# A minibinder against an XRE family transcriptional regulator

The target, an XRE family transcriptional regulator: MNKKLLRSEMILHDDTNSTLANALGISPQSLSSKMNETNGAEFTQKEISKIRARYSLTDEKVIAIFFTASVS

The starting minibinder, 73 residues long: SSEESEEELEREAVEFVIRVLRDVSAQEGSSAYLGLSDEQLEEVKEEFRREWRTDPVFKSTVLSGLKRARAQQ

Structure prediction before any mutation:
């Protein structure tokens, strides 16, 4: 996932890790693990849906944030 | 036509995803998906073919975006 782009959306909508985590119904630690992919942590479909709705993301933004390729 | 092979749909979906990622990279001032060698581009395409085939969240999101893009033609 693209942490920088998600963080930019959070800033645009005046969210912190605490406020977004609360909106998702998860702990701030769980949110941080998913954003950093700690131990392979990922956002669920339900969480992606909530973030999409909260920030009014287009399909293109959802792709660019949550579905990235490994390029060298 | 009203019918489309799964192979054709997959090809268009992968091309759409690459277009989206290039556009977002350009907006961010990044060259991440710009300037790929032919070999690197093929590796990226193969990764998204695999995601299309195995990740239903990816497939549904991409399909939604692709259908909207087609409707604007």
């Amino acid at each position: 996932m693209n942490k920088k782009l998600l963080r930019s959306e959070m800033i645009l909508h005046d969210d912190t890790n605490s406020t977004l985590a609360n909106a998702l119904g998860i702990s701030p630690q769980s949110l941080s693990s998913k954003m950093n992919e700690t131990n392979g942590a990922e956002f669920t479909q339900k969480e992606i849906s909530k973030i999409r709705a909260r920030y009014s993301l287009t399909d293109e933004k959802v792709i660019a944030i949550f579905f990235t390729a490994s390029v060298s | 036509s009203s019918e489309e092979s799964e192979e054709e749909l997959e090809r268009e979906a992968v091309e759409f995803v690459i277009r989206v990622l290039r556009d977002v990279s350009a907006q961010e001032g990044s060259s991440a998906y710009l300037g790929l060698s032919d070999e690197q581009l093929e590796e990226v395409k193969e990764e998204f073919r695999r995601e299309w085939r195995t990740d239903p969240v990816f497939k549904s999101t991409v399909l939604s975006g692709l259908k909207r893009a087609r409707a604007q033609q």

The site centred on the target's last helix, with acidic D59 and E60 beside nonpolar V62, I63 and A64, and on the tail that followed, F67 to S72. Binder helices 1 and 3 met that helix, while helix 2 and the loop before it lay along the tail. All structures and binding outcomes here were computed, not measured in a laboratory.

## The target's tail and its surroundings

The first variant carried E47Q, and its predicted affinity was greatly improved over the start. On binder helix 2, glutamine kept glutamate's contact with target A69 and its hydrogen bond to the S70 backbone, and also rested against S70. A bond to the target's S72 backbone passed from binder Q40 to E43. Removing a negative charge near the target's C-terminus may have helped. This variant became the running best.

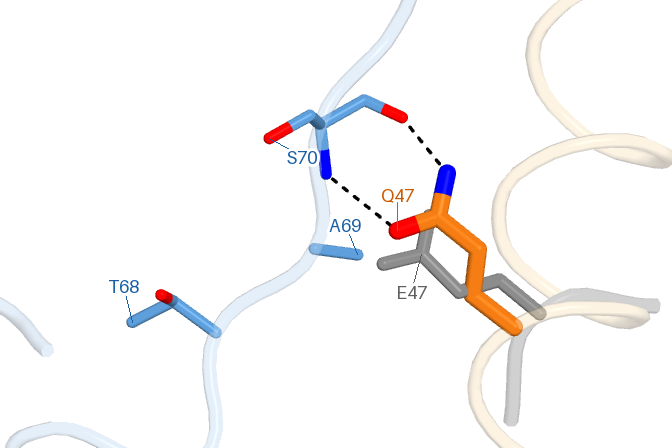
E47Q with target T68, A69 and S70, showing the old side chain in gray, the new in orange and target residues in blue. In every panel, a dashed line is a polar contact in that particular model; only those that persist from model to model count as bonds in the text.

Following V24F/Y33T/E43Q/V57T, the target was predicted to be bound far worse than by the running best. The original residues had met target A64, the A69 backbone, the S72 backbone, and Q45 and F67, respectively. The variant could not be placed reliably, so no single edit could be blamed.

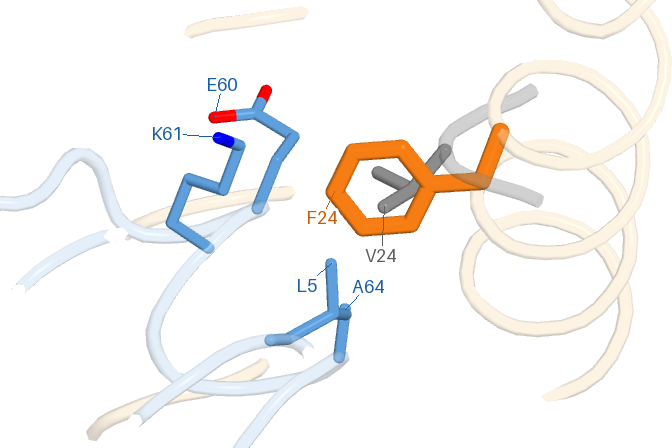
V24F, laid onto the earlier design's pose, with target L5, E60, K61 and A64.

Y33M alone was likely a large setback. The binder's loop tyrosine had hydrogen-bonded to the backbone of target A69, and without it the binding arrangement became uncertain. Methionine's lack of a hydroxyl was a plausible cause.

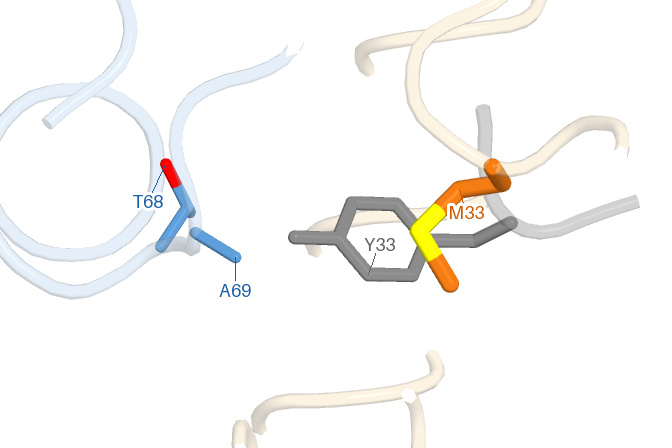
Y33M with target T68 and A69.

With R11E/E12N/A32K/F48L, modelled binding weakened sharply. Binder positions 11 and 12 made no lasting target contact, and K32 only grazed the tail. On helix 2, F48 had lain against target T68 and A69, whereas leucine scarcely reached A69. Binder L21 also lost target I63 and A64. The missing aromatic bulk was a reasonable suspect, though it was not isolated here.

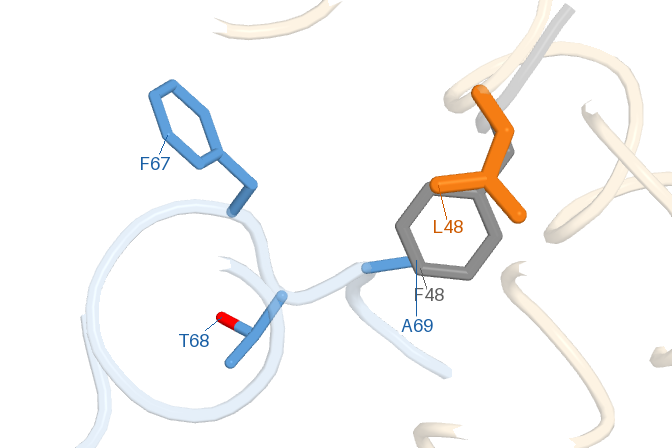
F48L with target F67, T68 and A69.

## The target's helices and the binder's loops

Predicted affinity for A32K/D55N/V57L/T61I was improved. Binder K32 gained a hydrogen bond to the target's A69 backbone, and N55 made one to target Q45, where aspartate had only brushed F67. On helix 3, L57 kept target Q45 and exchanged F67 for I48, while I61 offered a more hydrophobic surface to the same target residues, D59, V62 and I63. Binder L36, Q40 and E43 added tail contacts. The credit could not be divided, and all four edits entered the running best.

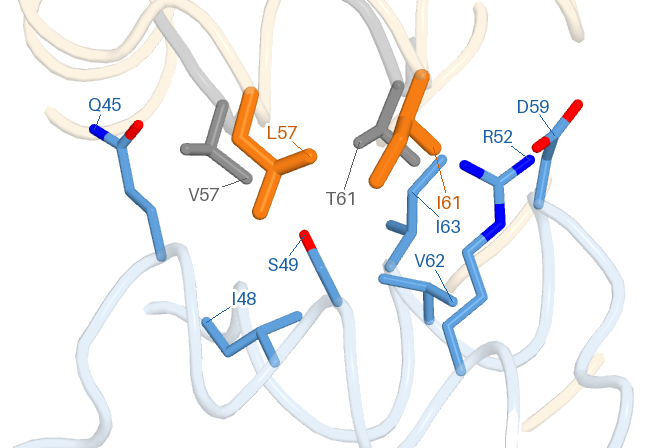
T61I and V57L with target Q45, I48, S49, R52, D59, V62 and I63.

Following S30E, the target was expected to be bound about as well as by the running best. The binder's loop serine had no steady partner, and glutamate only skimmed target N2 and K4, forming no salt bridge with the lysine. The edit was not kept.

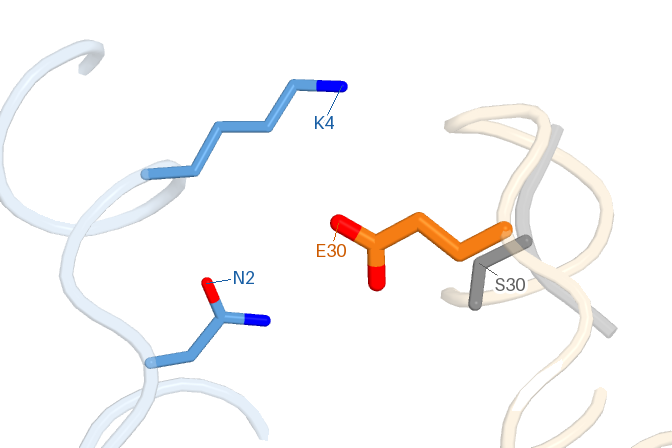
S30E with target N2 and K4.

Y33W was likely a major setback. Tryptophan lay against target A69 but lost tyrosine's hydrogen bond to its backbone. Binder Q47 also lost target A69, and binder E51 lost target F67. Together with Y33M, this suggested that the position needed a well-placed hydroxyl, which neither hydrophobic nor aromatic bulk replaced.

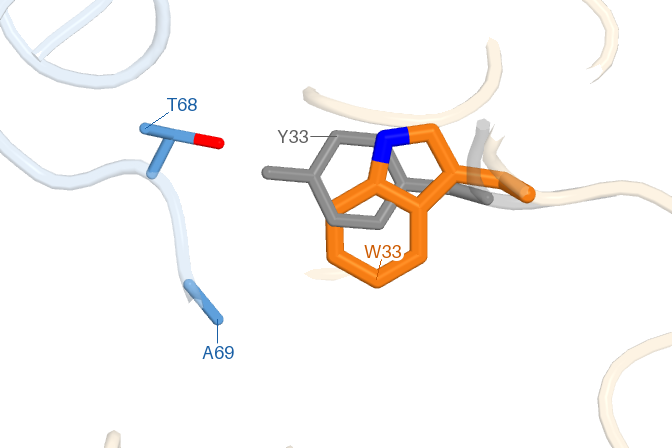
Y33W with target T68 and A69.

With V24Y/V62W/S64Y/R68Y, computed binding fell steeply. Binder V24 and V62 had sat against target A64 and I63, S64 had hydrogen-bonded to target D59, and R68 had formed salt bridges with D59 and E60. Crowding by four aromatic side chains and lost charge pairing were both possible causes, but no dependable structure emerged to distinguish them.

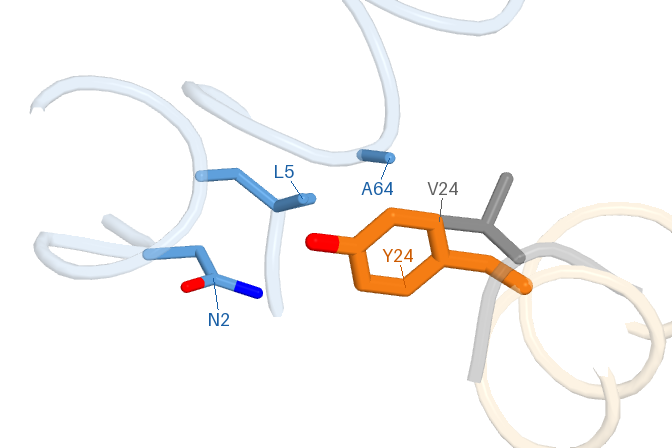
V24Y, laid onto the earlier design's pose, with target N2, L5 and A64.

Predicted affinity for G35A was essentially unaltered. Neither residue at this binder loop position held a contact with the target, and the running best kept its glycine.

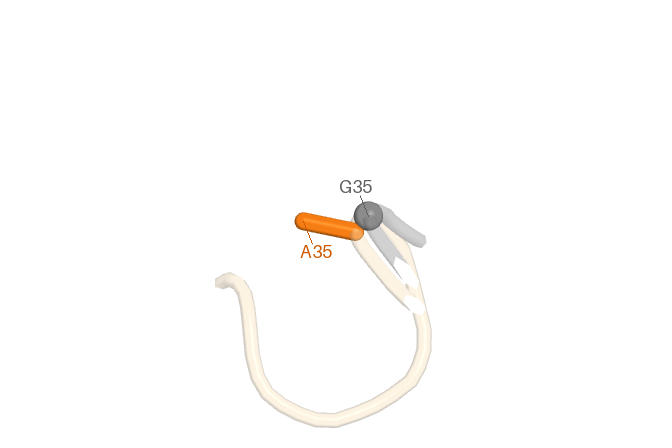
G35A, with no target residue close enough to be drawn.

Following P56Q, the target was predicted to be held about as well as by the running best. At the start of binder helix 3, proline and glutamine alike only brushed target Q45. Binder E51 lost target F67 at no evident cost, and proline stayed.

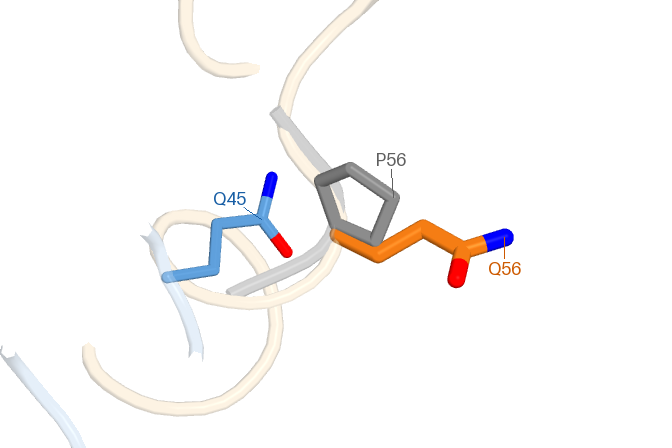
P56Q with target Q45.

## Binder helix 1 and the edges of the site

L21V/E28A/Q40M/N55R was likely a large step backward. Shortening binder L21 and E28 left only faint contact with target I63 and A64, and with L5, respectively. M40 lost glutamine's contact with target V71 and its bond to the S72 backbone. R55 traded the hydrogen bond to target Q45 for a salt bridge with E42 and contact with F67. The new charge pair apparently could not offset the losses, whose separate costs remained unknown.

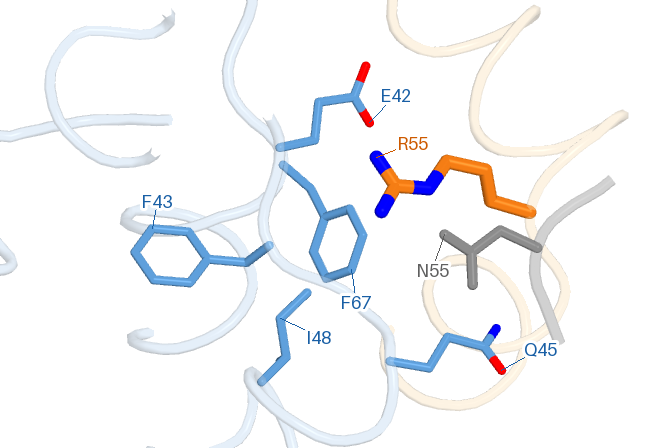
N55R with target E42, F43, Q45, I48 and F67.

With E28Q, modelled binding held about steady. Glutamine leaned on target L5 as glutamate had, suggesting that this contact did not depend on the negative charge. The running best retained E28.

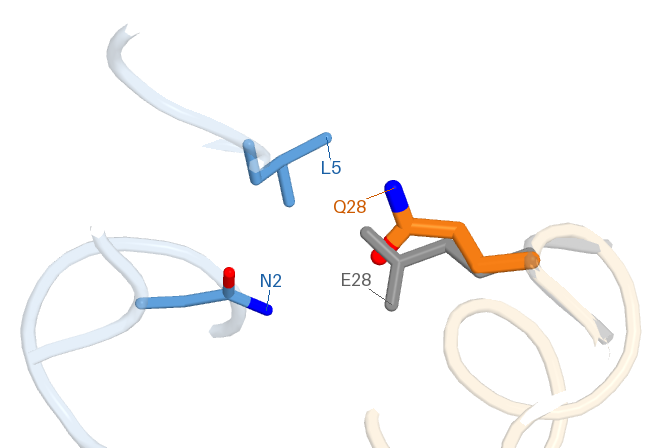
E28Q with target N2 and L5.

Predicted affinity for L21Y was severely compromised. Leucine had fitted against target I63 and A64. Tyrosine touched A64 and T68 and hydrogen-bonded to the target backbone at I63, F67 and T68. However, binder K32 and Q40 lost their bonds to the tail, and F48 lost target T68. The larger ring may have displaced the tail, making its own bonds at the expense of others.

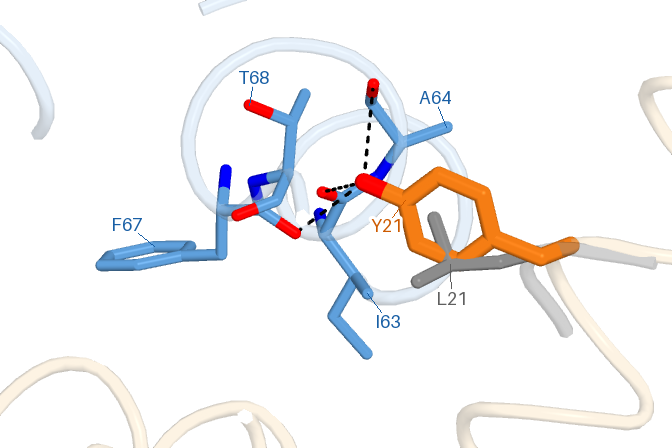
L21Y with target I63, A64, F67 and T68.

## Around target F67

Following F58W, the target was predicted to be bound better than by the running best. Tryptophan on binder helix 3 kept the contact with target F67 while the surrounding contacts shifted. Binder F16 gained target I63, L21 exchanged target A64 for T68, I61 exchanged target I63 for F67, and E51 lost F67. The broader ring perhaps settled this hydrophobic cluster more snugly. The edit joined the running best.

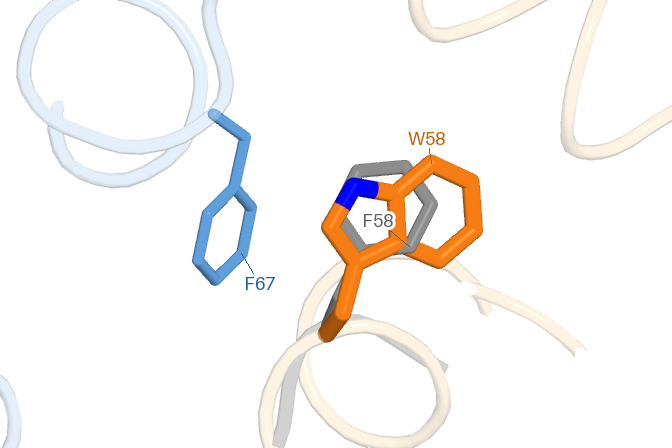
F58W with target F67.

E28K/K32R/L57D/I61Y was likely a serious setback. Binder K28 brought a positive charge near target K61, and R32 lost the bond to the target's A69 backbone. D57 gave up hydrophobic target I48, while Y61 lost target D59, as did the backbone of binder G65. Charge repulsion, lost bonds and poorer packing could each have contributed.

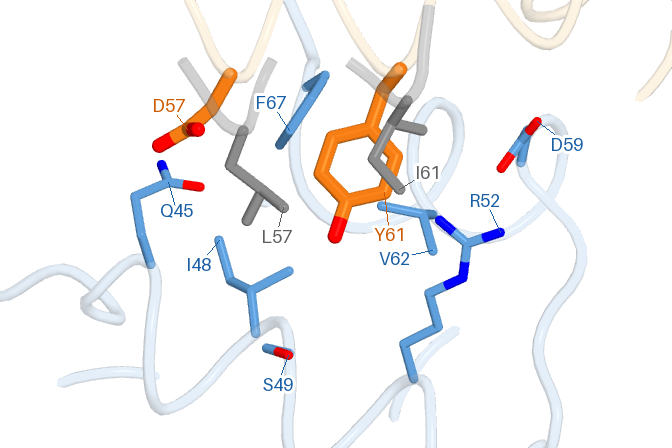
I61Y and L57D with target Q45, I48, S49, R52, D59, V62 and F67.

With F48Q, predicted binding weakened greatly. Glutamine touched target F67 instead of T68 and A69. The losses spread to binder L21, E28 and K32, which gave up their contacts with target I63, L5 and the A69 backbone. This single edit suggested that the phenyl ring helped seat the tail, consistent with the earlier variant containing F48L.

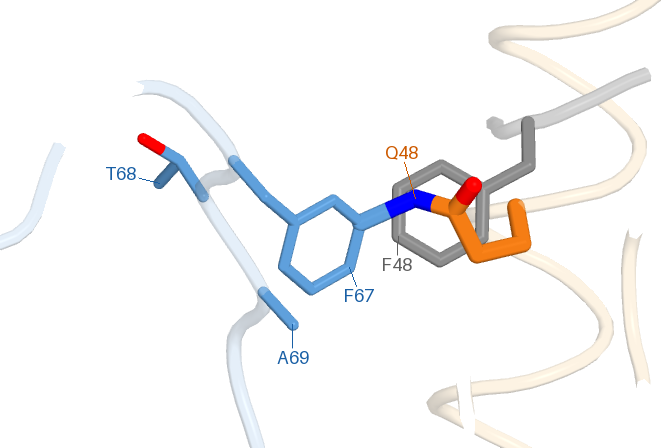
F48Q with target F67, T68 and A69.

## The whole interface

The best design overall carried A32K/E47Q/D55N/V57L/F58W/T61I and was predicted to bind far better than the start, with a confidently modelled interface.

Its sequence: SSEESEEELEREAVEFVIRVLRDVSAQEGSSKYLGLSDEQLEEVKEQFRREWRTNPLWKSIVLSGLKRARAQQ

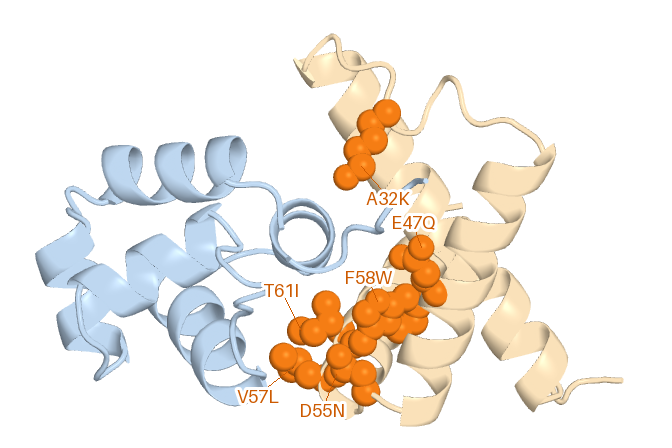
The final complex, with the target in pale blue, the binder in pale orange and side chains that differ from the start as orange spheres.

Along the target's tail, the predictions favored side chains that bonded to its backbone, especially tyrosine at binder position 33 and neutral glutamine at 47, supported by phenylalanine at 48. Binder K32, Q40 and E43 extended this network. Around target I63 and F67, they favored a fitted hydrophobic surface, with leucine at binder position 21 and tryptophan at 58. Binder K32, N55, L57 and I61 were favored as a group. Target D59 and E60 were met by binder S64, the G65 backbone and positively charged R68, although none of these was tested alone.

The predictions argued against replacing binder Y33 or F48, or enlarging L21 to tyrosine. Less directly, through combined edits, they disfavored loading the contact helices with several aromatics, shortening contact side chains, and placing charge beside a like charge or a hydrophobic partner. The edits at peripheral binder positions 30, 35 and 56 offered no predicted gain.